The target is UPF0235 protein PUV_11520 from Parachlamydia.

Target sequence: MTLSQTTLAIKVIPNASRNAILGWENDELKMYIASVPEKGKANEAVIKFLAKFLGLRKQQIQIIRGETNRHKILQIEGIDKTKLIDYINKNMG

Starting nanobody sequence: QLQLVESGGGLVQAGGSMRLSCAASRNIDNYAVGWHRQAPGKQRELVAKIQADFTDYADSVKGRFTISRDNTKNTVYLQMNSLKVEDTAVYYCAAWRVLDQEPYWGQGTQVTVSS

Every verdict on binding here is computed from a predicted structure, and neither structures nor outcomes are measured.

The first candidate makes the change A52→D in the binder's CDR2 and ranks far worse than the starting design. The alanine sits against F49, K52 and F53 on a target helix, whereas the aspartate variant has no reliable predicted placement. A charged group is probably costly to bury beside these aromatic rings.

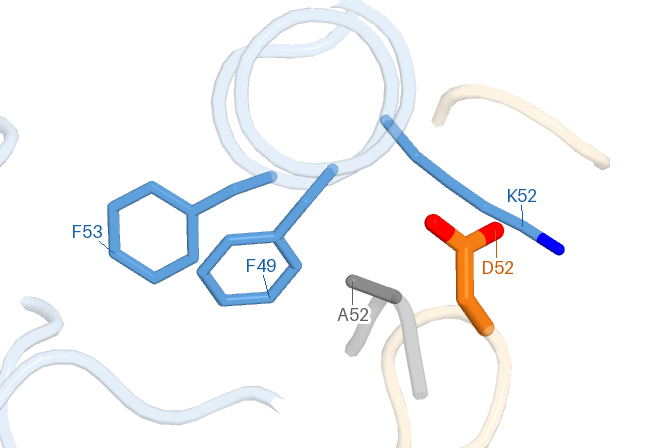
A52→D is overlaid on the earlier pose, with the old side chain gray, the new one orange, and target F49, K52 and F53 blue. In every panel, a dashed line is a polar contact in that particular model; the text follows the consensus of the predictions, so the two can differ.

V98→L, in CDR3, underperforms the start badly in silico. The valine forms a backbone-to-backbone hydrogen bond with target L54 and nestles among target L54, L56, I79 and Y87. Leucine is also hydrophobic, yet the modelled complex becomes uncertain, which suggests that side-chain shape matters here.

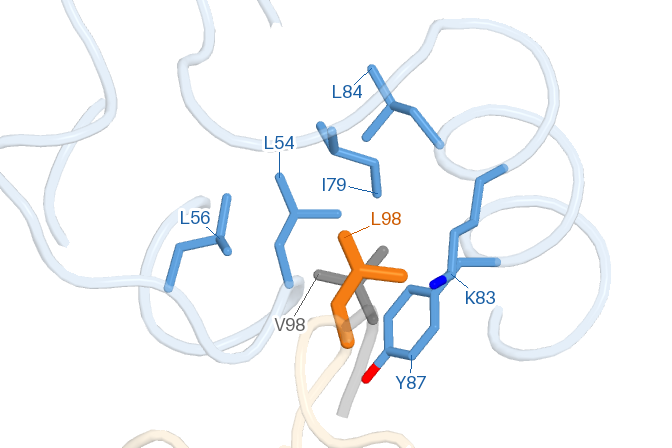
V98→L is shown among target L54, L56, I79 and Y87.

Combining A32→V + R97→K + D100→E gives a candidate that ranks much lower than the start. Binder A32, in CDR1, only grazes target Y87, while in CDR3 R97 rests on target G55 and D100 has no lasting partner. The substitutions look conservative, but no dependable pose emerges, and the damage cannot be assigned to any one of them.

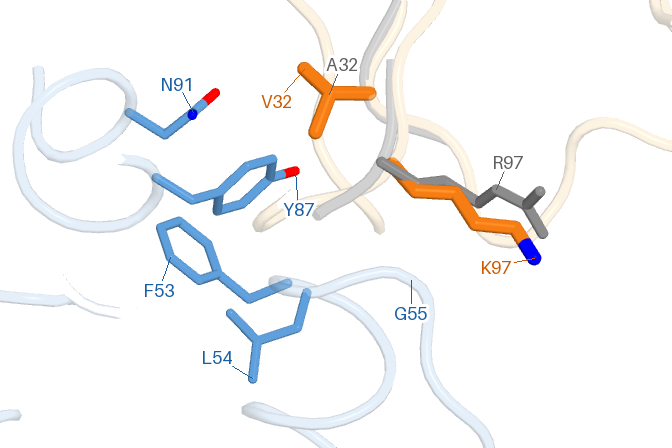
R97→K and A32→V are overlaid on the earlier pose near target G55 and Y87.

N30→Y, in CDR1, is predicted to be beneficial, and this candidate becomes the running best. The asparagine merely brushes target K52, G55 and L56, whereas tyrosine lies against target A51 and K52. Its broad ring plausibly covers helix surface that the shorter amide leaves exposed.

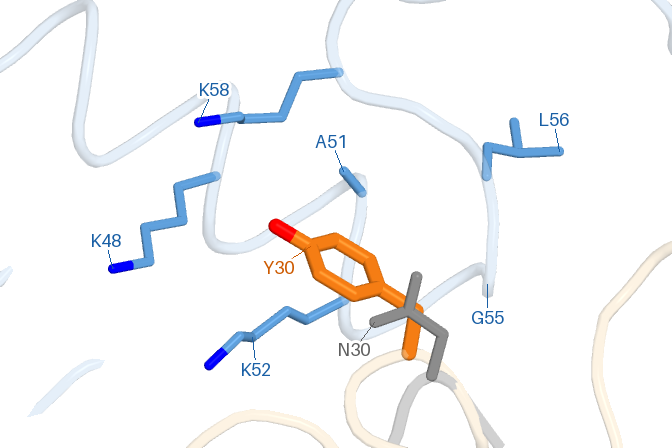
N30→Y appears beside target A51, K52, G55 and L56.

On that background, D53→R + F54→Y + R97→D ranks far worse. In the running best, CDR2 residue D53 hydrogen-bonds to target N19, its neighbour F54 meets target F49 and F53, and binder R97 touches target G55. With two charges reversed and a hydroxyl added, the binder cannot be placed convincingly, and any of the three could be responsible.

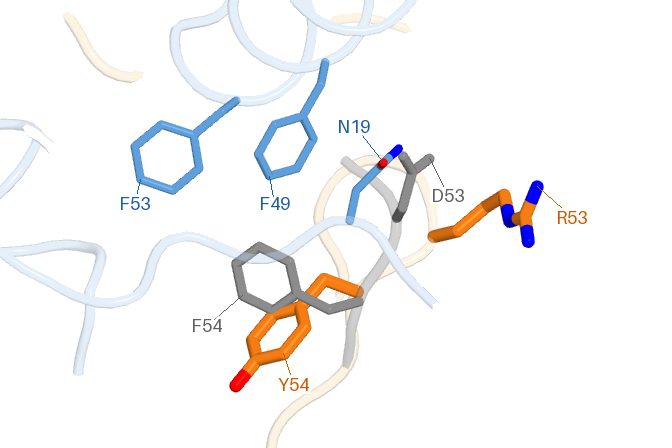
F54→Y and D53→R are overlaid on the earlier pose near target N19, F49 and F53.

The candidate with Q51→W in CDR2 is expected to be a much weaker binder than the running best. The glutamine hydrogen-bonds to the target's F53 backbone and to Y87, while lying against target F53 and N91. Tryptophan yields no trustworthy complex, perhaps because a rigid ring cannot reproduce the fit of the slender amide.

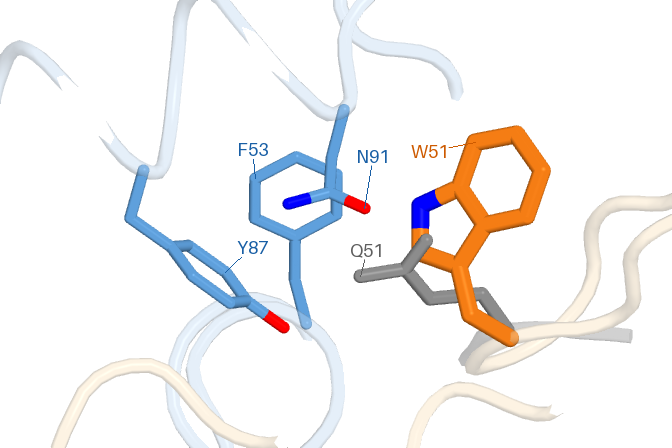
Q51→W is shown with target F53, Y87 and N91.

Y30→N + D53→E + F54→I outperforms the running best in silico and replaces it. Binder position 53 trades its hydrogen bond with target N19 for a salt bridge to target K52, plausibly through glutamate's longer reach. Binder I54 keeps contact with target F49 but gives up target F53. The restored asparagine rests on target G55 instead of A51 and K52, and binder D56 now meets target G93. This comparison alone does not divide the credit.

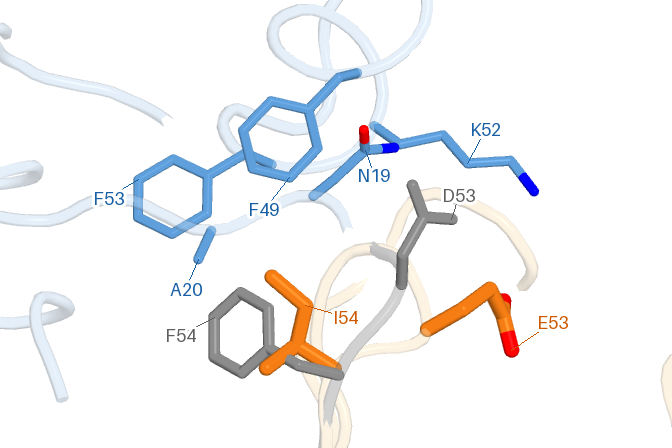
F54→I and D53→E appear with target N19, F49, K52 and F53.

Applied to this new background, N30→Y ranks higher and is carried forward. Position 30 leaves target G55 to lie on target A51 and K52 again, while binder D56 draws back from target G93. Tyrosine has now helped in two backgrounds, so the preceding gain probably comes from binder E53, I54 or both.

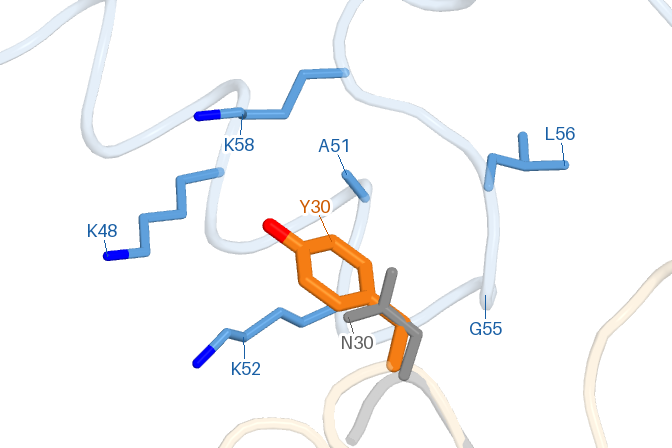
N30→Y is shown near target A51, K52 and G55.

V98→I is predicted to be neutral, so the running best keeps valine. Isoleucine preserves the backbone bond to target L54 and the same hydrophobic neighbours. It also reaches target K83 and L84, and its backbone hydrogen-bonds to that lysine, but the added contacts bring no evident advantage.

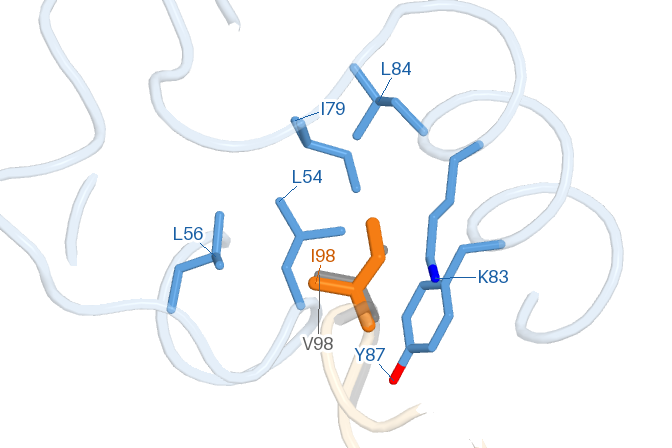
V98→I sits among target L54, L56, I79, K83, L84 and Y87.

With A52→I + D56→E + V98→L, the design ranks far lower than the running best. Binder A52 fits against target F49, K52 and F53, binder D56 skims target G93, and binder V98 occupies the hydrophobic patch around target L56. The variant has no well-defined binding mode. Leucine at 98 is damaging alone and may suffice to explain this, so little can be inferred about the other two changes.

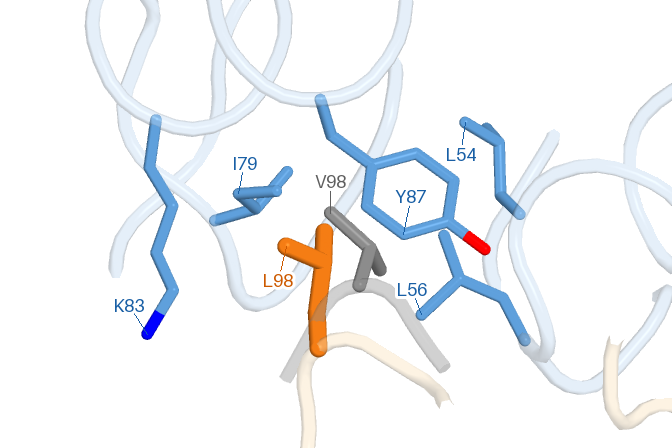
V98→L is overlaid on the earlier pose among target L54, L56, I79 and Y87.

Q51→H is predicted to be strongly deleterious. Histidine still hydrogen-bonds to the target's F53 backbone and Y87, and it lies against target F53, Y87 and N91. The contacts therefore do not explain the drop, although both ring-bearing replacements for this glutamine fare poorly.

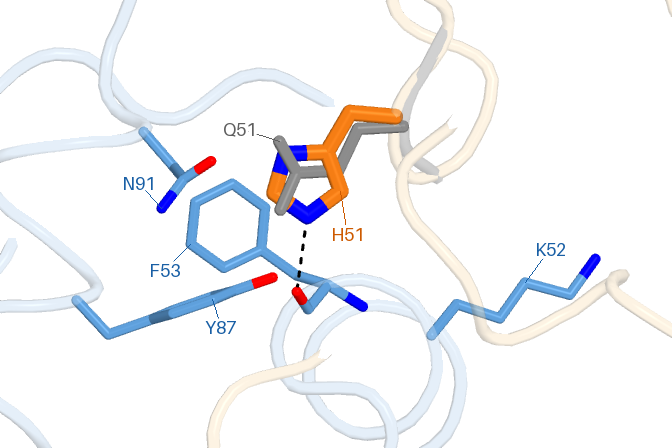
Q51→H appears with target F53, Y87 and N91.

Y30→N + D56→S + L99→F underperforms the running best by a wide margin in silico. Binder position 30 keeps target K52 but loses target A51, and the serine gains a hydrogen bond to the backbone of target G93. In CDR3, phenylalanine retains leucine's contact with target L56 but exchanges target I79 for G78. Removing the tyrosine probably contributes, while the other effects are not isolated.

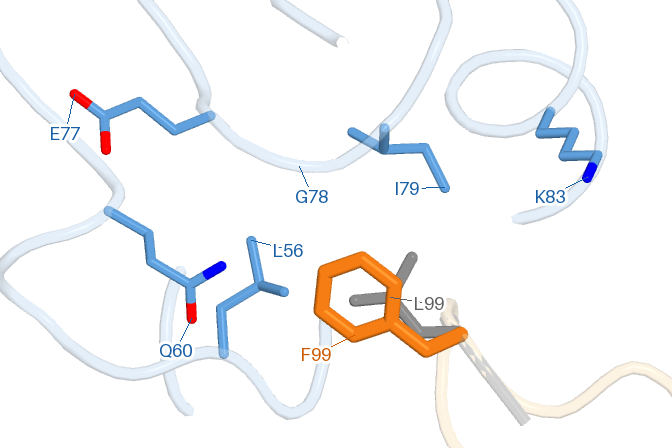
L99→F is shown near target L56, G78 and I79.

The V98→M candidate ranks about level with the running best, which stays unchanged. Methionine maintains the backbone bond and valine's contacts with target L54, L56, I79 and Y87, and extends to target L84. Since both isoleucine and unbranched methionine are tolerated, leucine's problem seems to be its particular geometry and not its size.

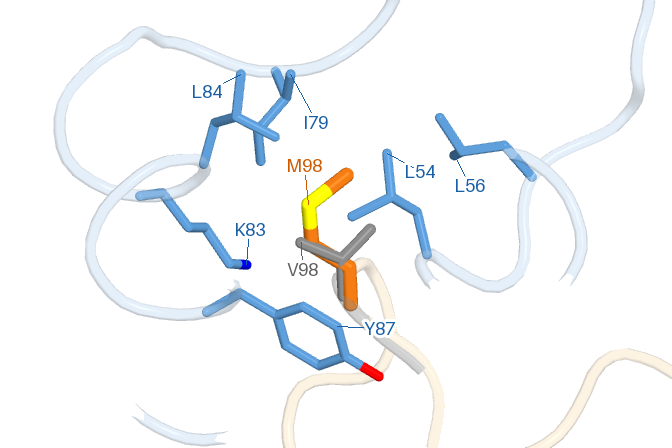
V98→M sits among target L54, L56, I79, L84 and Y87.

A much weaker binder is expected from Y30→V + W96→R + R97→S. In the running best, Y30 covers target A51 and K52, CDR3 residue W96 leans on target Y87 and hydrogen-bonds to target N91, and binder R97 meets target G55. The variant cannot be positioned with confidence. Losing two aromatic side chains is a plausible cause, though none of these changes is tested alone.

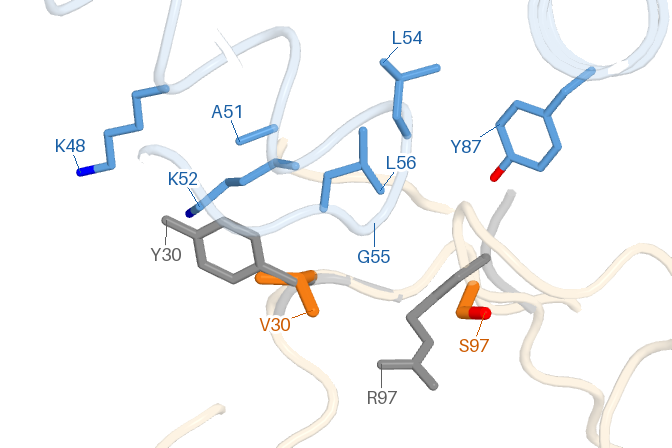
Y30→V and R97→S are overlaid on the earlier pose near target A51, K52 and G55.

D29→N + R97→Y + V98→L ranks far worse than the running best. Binder D29, in CDR1, forms a salt bridge with target K52 that neutral asparagine cannot make, and the other two changes alter residues lying on target G55 and the adjacent hydrophobic patch. No credible complex results, but the leucine at 98 again obscures what the others cost.

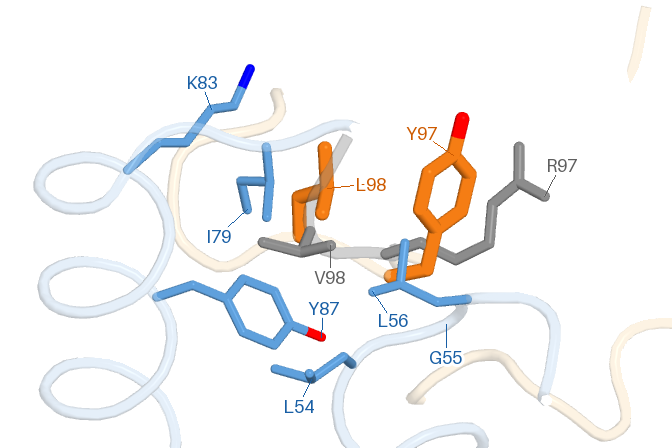
V98→L and R97→Y are overlaid on the earlier pose near target L54, G55, L56 and Y87.

I54→T, in CDR2, is predicted to be highly deleterious. The isoleucine rests on target F49, and with threonine the binder's placement becomes unreliable. A smaller, polar side chain probably covers that ring less well than either isoleucine or the original phenylalanine.

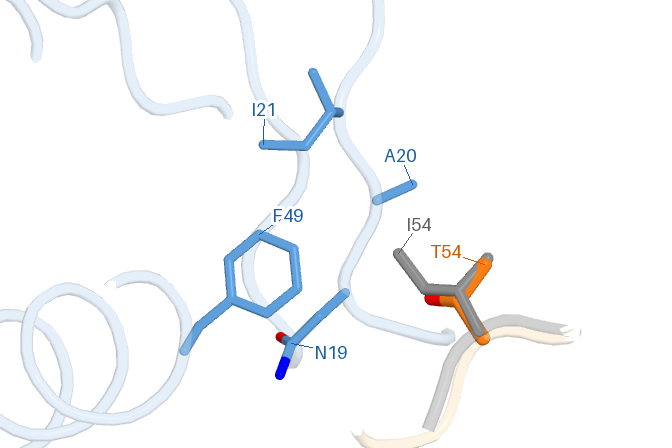
I54→T is overlaid on the earlier pose near target N19, A20, I21 and F49.

The best design overall is the eighth candidate, which carries N30→Y + D53→E + F54→I relative to the start. It ranks far better than the starting design, and its interface is confidently predicted.

Final sequence: QLQLVESGGGLVQAGGSMRLSCAASRNIDYYAVGWHRQAPGKQRELVAKIQAEITDYADSVKGRFTISRDNTKNTVYLQMNSLKVEDTAVYYCAAWRVLDQEPYWGQGTQVTVSS

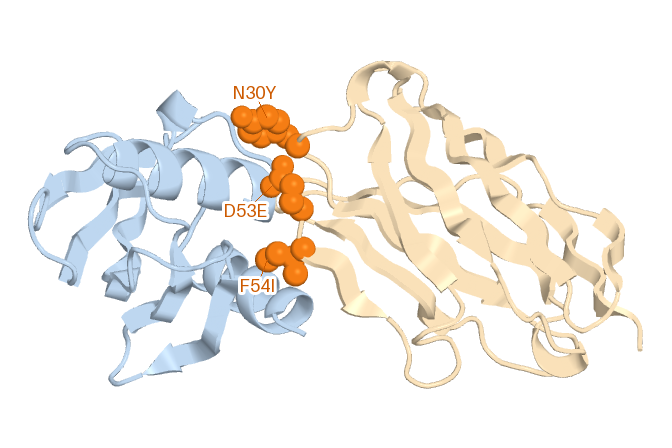
The whole final complex shows the target in pale blue and the binder in pale orange, with side chains that differ from the start as orange spheres.

The predictions favor a binder that covers both the target helix bearing F49, A51, K52 and F53 and the hydrophobic patch of target L54, L56, I79 and Y87. Against the helix, they favor tyrosine at binder position 30, glutamine at 51, a small alanine at 52, and glutamate at 53 together with hydrophobic isoleucine at 54. The binder's acidic D29 and E53 both pair with target K52. At the patch, binder position 98 supplies a backbone hydrogen bond and accepts valine, isoleucine or methionine. Binder W96, R97 and L99 flank it, and binder K49 bonds to the backbone of target N91, though the importance of each is not tested separately. The single changes to avoid in the binder are tryptophan or histidine at 51, aspartate at 52, threonine at 54 and leucine at 98.